# Designing a minibinder for a Brucellaceae ribbon-helix-helix protein

The target is a putative DNA-binding ribbon-helix-helix protein from Brucellaceae.

Target sequence: MSEKTAPLASTTARSKARLRKHSITLHGHATSFSLEDAFYDIIVEIAAQNGQSLASLIAMIDDERDRENNLSSSLRLYALDWVLSKTGL

Starting binder: SAELIVELFKISMEDLVRDGLYEELESLAERLEEKIKEEGGDDDLLKRLESLEKRIKEIIKKEQS

Predicted complex (target, then binder):
Amino acid sequence: MSEKTAPLASTTARSKARLRKHSITLHGHATSFSLEDAFYDIIVEIAAQNGQSLASLIAMIDDERDRENNLSSSLRLYALDWVLSKTGL
Amino acid sequence: SAELIVELFKISMEDLVRDGLYEELESLAERLEEKIKEEGGDDDLLKRLESLEKRIKEIIKKEQS
């Protein structure tokens, strides 16, 4: 399973609302989160552009959260902020 | 694309409101609207965004009252 290279955000705007559960190790702890394919693909792209692992990026984003909010919402905000900060939508 | 970004916003809206991230959501909506206007998004996209912004304000008002 698990090929995420289907048409990227630049080629399709159709429903990317399918929620998938992901598991990852953050700071030595197993952590799970649910994230829509559209957001997950953006997070993966950000990590690639930064030259860092997906786990490293997610850990950084998780560290920025000091409220009780869940990781998924933090990831969505980060992805949206990144896309809105780019030149040329 | 602008259409994709509007869809991402729509997808995330309810979850962000549920998590109490109202200021962040309003800020994102304002930035998205500005970006669409600058980059030539069509009128249909702006109407969809305005509808979502209206829903956000209604939800925030309900949560605060």
């Amino acid at each position: 399973m698990s090929e995420k290279t289907a048409p990227l955000a630049s080629t399709t705007a159709r429903s990317k609302a399918r929620l998938r559960k992901h598991s990852i190790t953050l700071h030595g702890h197993a952590t799970s989160f649910s994230l829509e394919d559209a957001f997950y693909d953006i997070i993966v792209e950000i990590a690639a552009q930064n030259g860092q692992s997906l786990a490293s990026l997610i850990a950084m984003i998780d560290d920025e959260r000091d409220r009780e909010n869940n990781l998924s919402s933090s990831l969505r905000l980060y992805a949206l902020d990144w896309v809105l900060s780019k030149t040329g939508l | 694309s602008a259409e994709l970004i509007v869809e991402l916003f729509k997808i995330s809206m309810e979850d962000l409101v549920r998590d109490g991230l109202y200021e962040e959501l309003e800020s994102l909506a304002e930035r998205l609207e500005e970006k669409i206007k600058e980059e030539g998004g069509d009128d249909d996209l702006l109407k969809r965004l305005e509808s979502l912004e209206k829903r956000i304000k209604e939800i925030i008002k309900k949560e605060q009252s």

Every structure and binding effect here is computed; none is measured.

## Step 1: D19S and E39K

Problem: Do D19S and E39K enhance the starting binder's predicted binding?

Solution: No, it is essentially unaltered. In the binder's first helix, Ser19 keeps the hydrogen bond that Asp19 makes with target Ser73, so a charge seems unnecessary there. In a binder loop, Lys39 gives up Glu39's bond to the backbone of target Gly88. The starting design remains the template, the best so far.

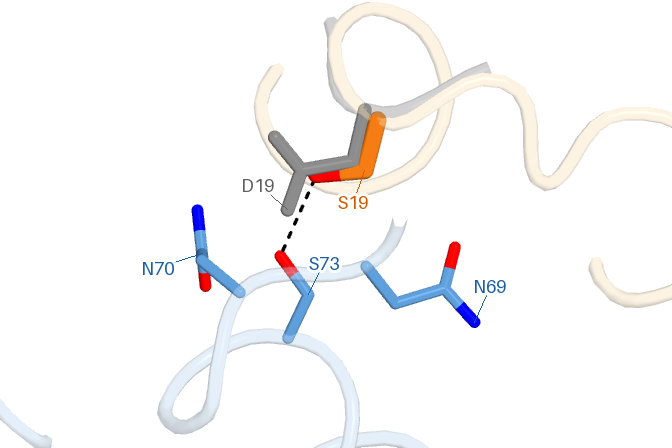
D19S beside target Asn69, Asn70 and Ser73, with the old side chain gray, the new one orange and target residues blue. The close-ups each come from a single predicted structure, whose polar contacts are dashed; a bond that most other predictions lack is treated as absent in the text.

## Step 2: F9M and I11M

Problem: True or false: relative to the template, F9M and I11M would favor binding.

Solution: True, and the predicted gain is large. In the binder's first helix, Met9 rests against target Leu80, which Phe9 only grazes. Met11 keeps Ile11's contacts with target Ala17, Glu36 and Phe39 and adds Ala38. Flexible methionines may fit this largely nonpolar surface better, though neither edit is tested alone. Both join the template.

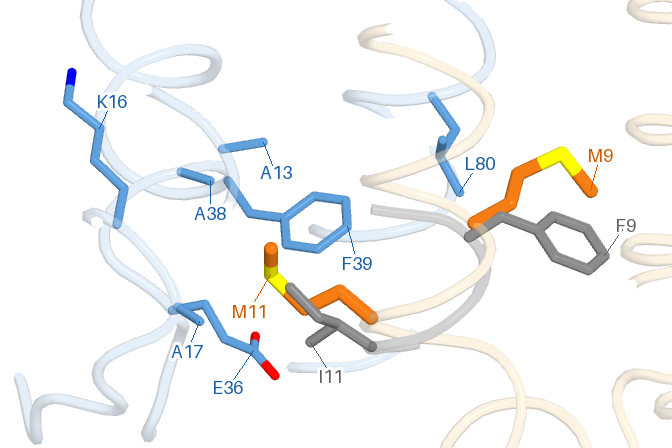
F9M and I11M with target Ala17, Glu36, Ala38, Phe39 and Leu80.

## Step 3: L16A and L32R

Problem: Would L16A and L32R tighten or loosen the grip on the target?

Solution: Loosen it greatly, by prediction. The template's Leu16 lies against target Ser73 and Leu77, and its second-helix Leu32 against target Leu84. The variant cannot be placed reliably, but shrinking one leucine and replacing the other with a charge plausibly spoils hydrophobic packing. The template stays.

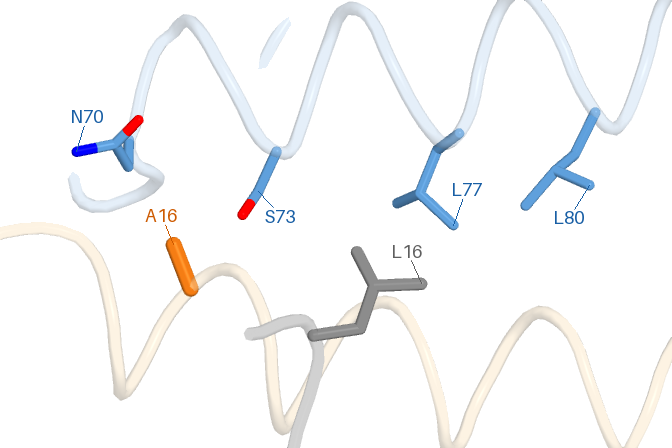
L16A overlaid on the template's pose, near target Ser73, Leu77 and Leu80.

## Step 4: L4R and R31Y

Problem: Pick the word for predicted binding with L4R and R31Y: stronger or weaker?

Solution: Much weaker, and the binder sits differently. Second-helix Arg31 forms a salt bridge with target Asp81, touches Leu84 and hydrogen-bonds to Ser85, whereas Tyr31 merely brushes target Glu36. Binder Arg4 loses Leu4's faint contact with target Ala13. Losing the charge pair may help unseat the binder. Neither edit is kept.

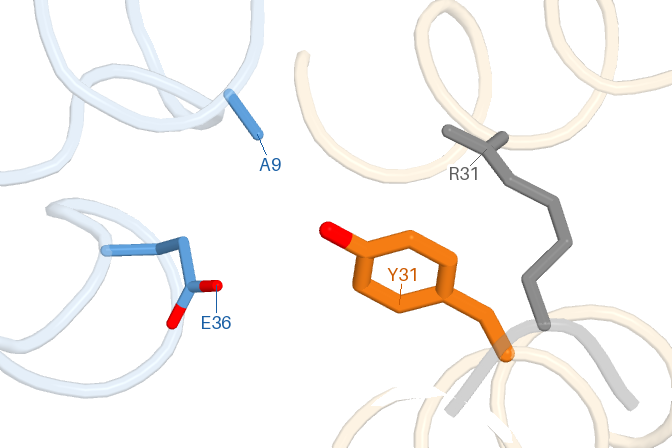
R31Y near target Ala9 and Glu36, with the old binder overlaid on the new pose.

## Step 5: L4A, L16M and L28M

Problem: Is modelled binding enhanced by L4A, L16M and L28M?

Solution: No, diminished. Binder Ala4 has no lasting contact, and Met16 trades target Ser73 for Arg76 while keeping Leu77. Second-helix Met28 adds target Leu77 and Asp81 to Leu80 and Leu84. These contacts do not readily explain the decline, and the template stands.

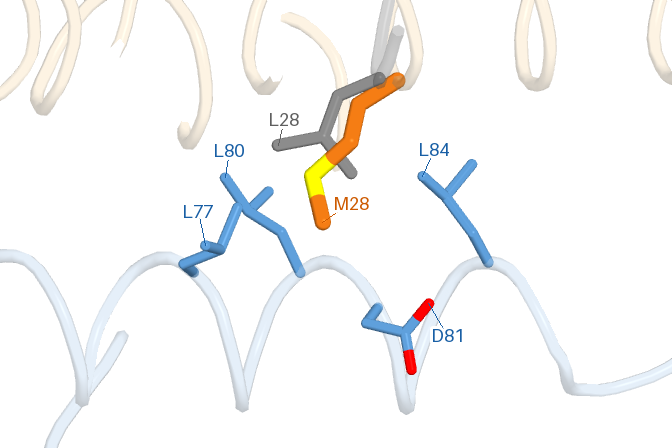
L28M among target Leu77, Leu80, Asp81 and Leu84.

## Step 6: I5R, M9F and L32W

Problem: True or false: I5R, M9F and L32W would favor binding.

Solution: False; they are predicted to disfavor it heavily, and no dependable pose emerges. The template's Ile5, Met9 and Leu32 together cover target Leu80, Val83 and Leu84. A charge and two bulky rings probably suit this hydrophobic patch poorly. All are discarded.

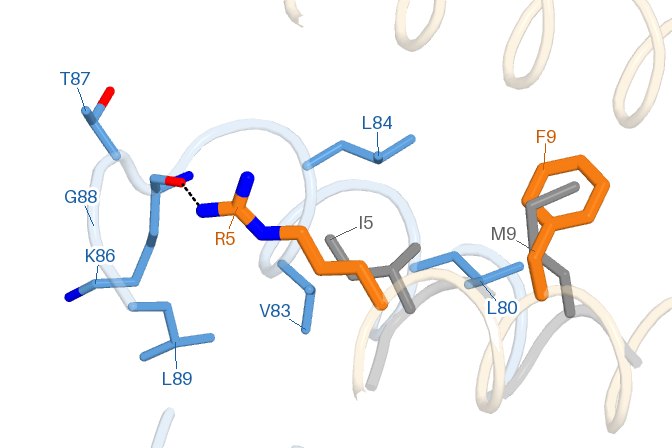
I5R and M9F with target Leu80, Val83, Leu84 and Leu89.

## Step 7: S12Y, L16K and L32I

Problem: Would S12Y, L16K and L32I tighten or loosen the modelled grip?

Solution: Loosen it sharply, leaving the binder's placement uncertain. The template's small Ser12 meets target Phe39, where tyrosine may not fit. Binder Lys16 would bring charge beside target Leu77, and Ile32 could reshape the contact with target Leu84. The template is unchanged.

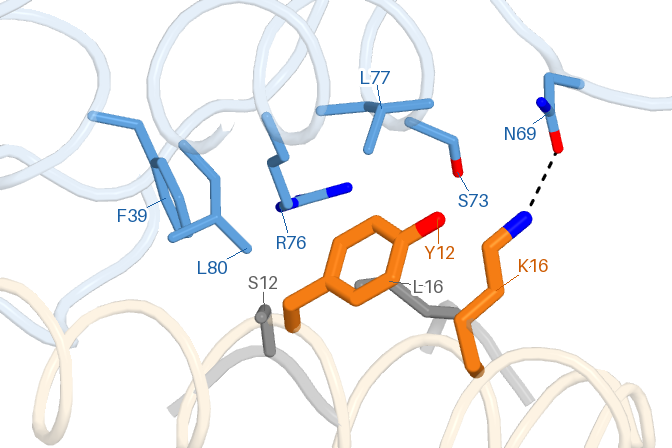
S12Y and L16K near target Phe39, Ser73, Arg76 and Leu77.

## Step 8: E3F, D19F and E38D

Problem: With E3F, D19F and E38D, is binding expected to be stronger or weaker?

Solution: Far weaker, with no trustworthy pose. Binder Glu3 and Glu38 have no stable target contacts, while Asp19 hydrogen-bonds to target Ser73. A phenylalanine side chain cannot make that bond, so D19F is the natural suspect, although it is not isolated. None is retained.

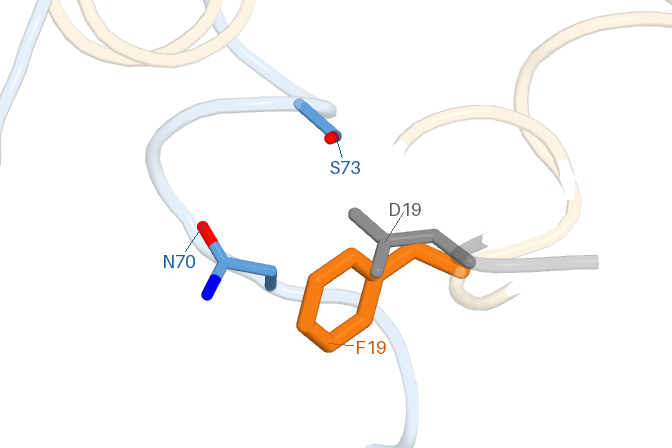
D19F overlaid on the template's pose, beside target Asn70 and Ser73.

## Step 9: L4Y, I5V and E39H

Problem: Do L4Y, I5V and E39H enhance predicted binding?

Solution: Yes, they enhance it. Where binder Leu4 only skims target Ala13, Tyr4 spreads across the target's Leu8, Ala9, Ser10, Ala13 and Val83. Binder Val5 keeps target Leu84 but releases Val83, and His39, like Glu39 in the template, has no persistent contact. The broad ring may supply the gain, but the edits come together, and all enter the template.

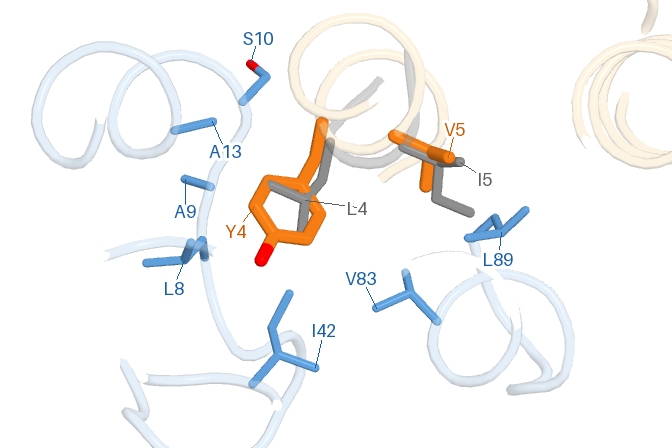
L4Y and I5V with the target's Leu8, Ala9, Ser10, Ala13 and Val83.

## Step 10: E3S and L8M

Problem: True or false: E3S and L8M would improve on the template's binding.

Solution: False; predicted binding is about the same. Binder Ser3 loses Glu3's hydrogen bond to target Ser10, and binder Glu7 loses its salt bridge to target Arg14. First-helix Met8 adds target Ile42 to Phe39 and Leu80. The changes may cancel, or each may matter little. The template stays.

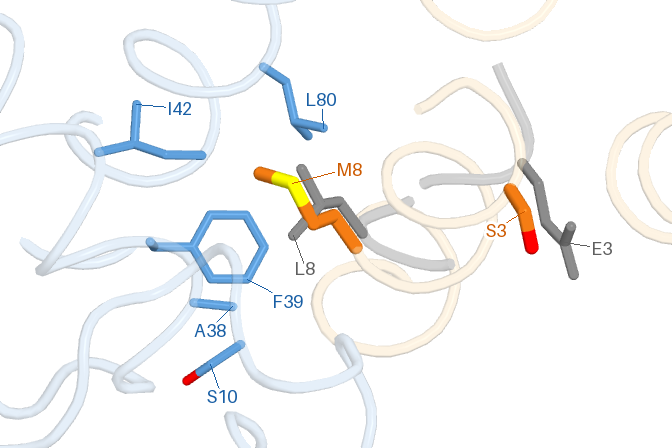
E3S and L8M near target Ser10, Phe39, Ile42 and Leu80.

## Step 11: E7F, D19E and L21K

Problem: Would E7F, D19E and L21K tighten or loosen the grip?

Solution: Loosen it greatly in the prediction, which yields no reliable pose. Binder Phe7 cannot keep Glu7's salt bridge to target Arg14, and the longer Glu19 may misalign the bond to target Ser73. Second-helix Lys21 puts a charge where leucine meets target Ser73 and Leu77. Any could contribute, and all are dropped.

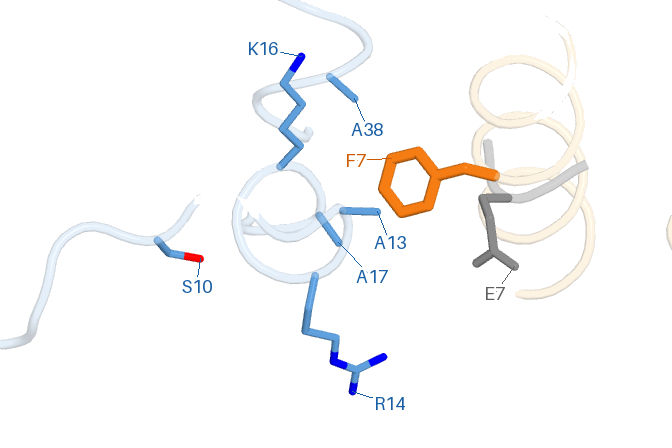
E7F beside target Ser10, Ala13, Arg14 and Ala17.

## Step 12: A2F and S12A

Problem: Choose the word for computed binding with A2F and S12A: stronger or weaker?

Solution: Stronger. Binder Ala2 scarcely reaches target Leu89, whereas Phe2 leans on target Thr87. Binder Ala12 touches target Phe39 and Arg76 just as Ser12 does, but may avoid the cost of burying a hydroxyl. Either edit could be responsible, and both are carried forward.

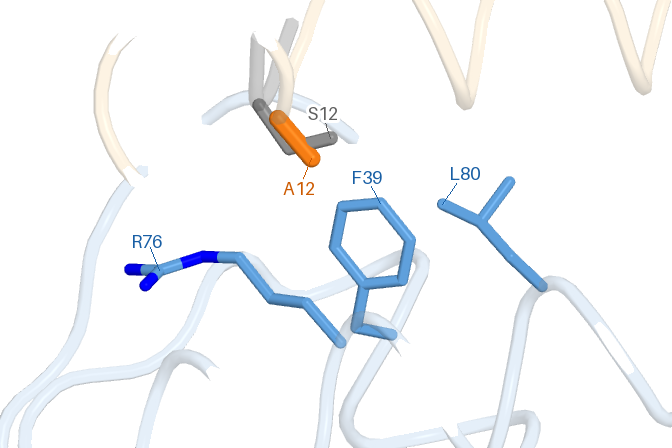
S12A with target Phe39, Arg76 and Leu80.

## Step 13: D15P, E26M and S65Q

Problem: Is predicted binding enhanced by D15P, E26M and S65Q?

Solution: Yes, enhanced. First-helix Asp15 forms a salt bridge with target Arg76 but sits near the like charge of target Glu36. Pro15 still touches that arginine, without either charge interaction. Binder positions 26 and 65 make no lasting target contact before or after. Relief of repulsion may outweigh both the lost bridge and proline's tendency to disturb helices, though the other edits could contribute. All join the template.

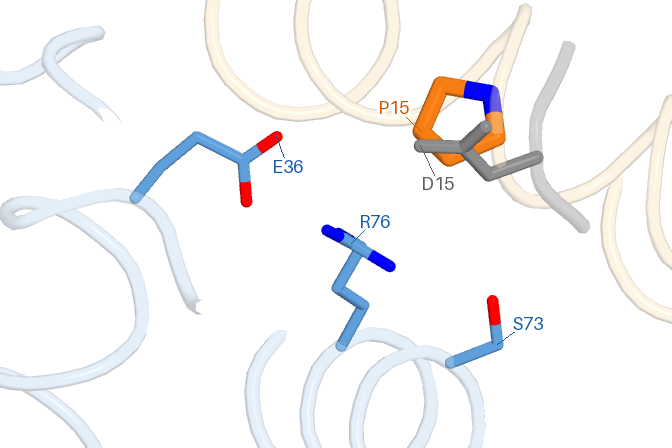
D15P near target Glu36, Ser73 and Arg76.

## Step 14: L8F, P15I and L28Y

Problem: True or false: L8F, P15I and L28Y would favor binding.

Solution: False; modelled binding falls steeply. Yet each new side chain touches more: Phe8 adds target Ala38, Ile15 adds target Glu36 and Phe39, and Tyr28 adds target Leu84. Meanwhile binder Phe2, Met11 and Leu16 lose target Thr87, Glu36 and Ser73, respectively. Extra bulk may pry other parts of the interface apart. The template stands.

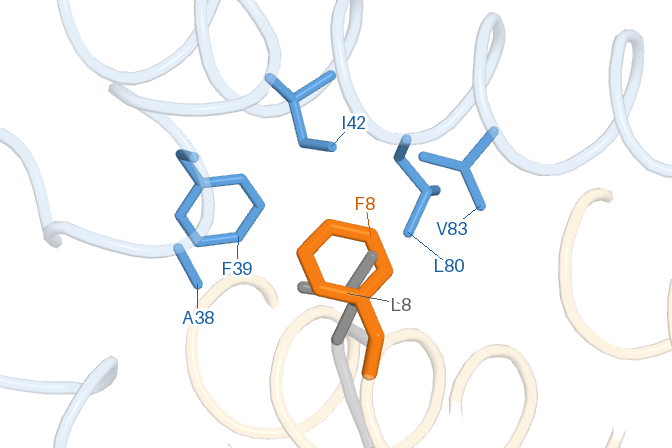
L8F among target Ala38, Phe39, Ile42, Leu80 and Val83.

## Step 15: F2L, L21F and R31M

Problem: Would F2L, L21F and R31M tighten or loosen the predicted grip?

Solution: Loosen it. Binder Leu2 keeps target Thr87 but loses Gly88, while Phe21 swaps target Asn69 for Ser73. Binder Met31 still touches target Leu84 but cannot pair with Asp81. As in step 4, the missing salt bridge is a plausible cause, though not an isolated one. None is kept.

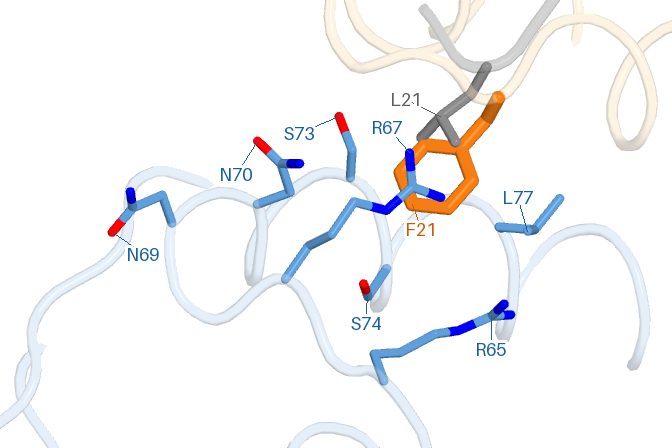
L21F near target Asn69, Ser73 and Leu77.

## Step 16: V5H, L16Y and E24M

Problem: Stronger or weaker: which describes expected binding with V5H, L16Y and E24M?

Solution: Much weaker, and the pose is unresolved. In the template, Val5 touches target Thr87, while Leu16 and second-helix Glu24 both meet target Leu77. Larger, more polar rings at binder positions 5 and 16 may crowd these sites; the part played by E24M is unclear. The template is retained.

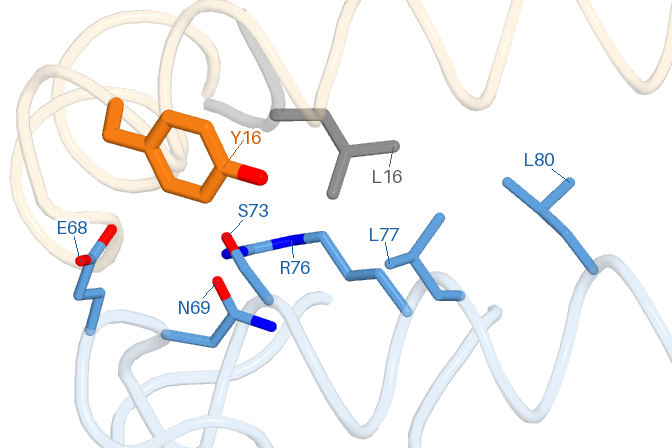
L16Y overlaid on the template's pose, among target Ser73, Arg76, Leu77 and Leu80.

## Step 17: F2E, P15D and E24A

Problem: Do F2E, P15D and E24A enhance computed binding?

Solution: No, they diminish it. Binder Glu2 only grazes target Leu89, giving up Phe2's hold on target Thr87 and Gly88. Binder Asp15 regains both the bridge to target Arg76 and the like-charge encounter with Glu36, while Ala24 still meets target Leu77. Lost packing and renewed repulsion would fit steps 12 and 13. The edits are discarded.

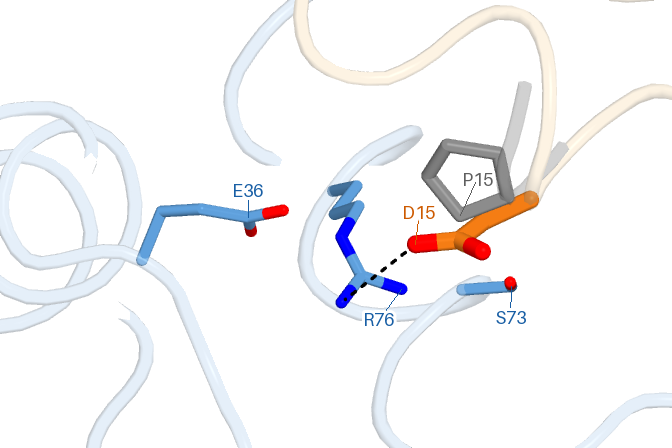
P15D beside target Glu36, Ser73 and Arg76.

## What the target wants from a binder

The best design is the template from step 13, predicted to bind far better than the start and modelled with a confident interface. It carries A2F, L4Y, I5V, F9M, I11M, S12A, D15P, E26M, E39H and S65Q.

Final binder: SFEYVVELMKMAMEPLVRDGLYEELMSLAERLEEKIKEHGGDDDLLKRLESLEKRIKEIIKKEQQ

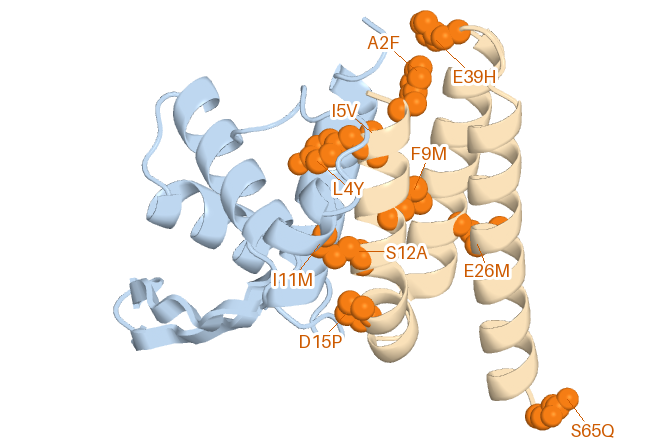
The final complex, with the target pale blue, the binder pale orange and side chains that differ from the start as orange spheres.

Because the edits always come in groups, preferences at single positions are inferences. Along the binder's first helix, the predictions favor a mostly nonpolar face of carefully matched sizes. Leucine or methionine at 8, methionine at 11 and a small alanine at 12 gather around target Phe39. Aromatic Phe2 and Tyr4, with compact Val5, cover target Val83, Thr87 and Gly88, and uncharged Pro15 meets target Arg76. Binder Met9 arrives with a large predicted gain but has no steady contact in the final model.

Against the target helix running from Ser73 to Leu84, the predictions favor keeping the binder's leucines at 16, 21, 28 and 32. They also favor two polar anchors: a short hydrogen-bonding side chain at 19, aspartate or serine, for target Ser73, and arginine at 31 for target Asp81.

The predictions argue against variants that replace binder Leu16, Arg31 or Leu32, put positive charge on hydrophobic contacts, or add aromatic bulk at 8, 12, 19 or 28. Touching more of this target does not by itself improve predicted binding; the fit of each side chain appears to matter more.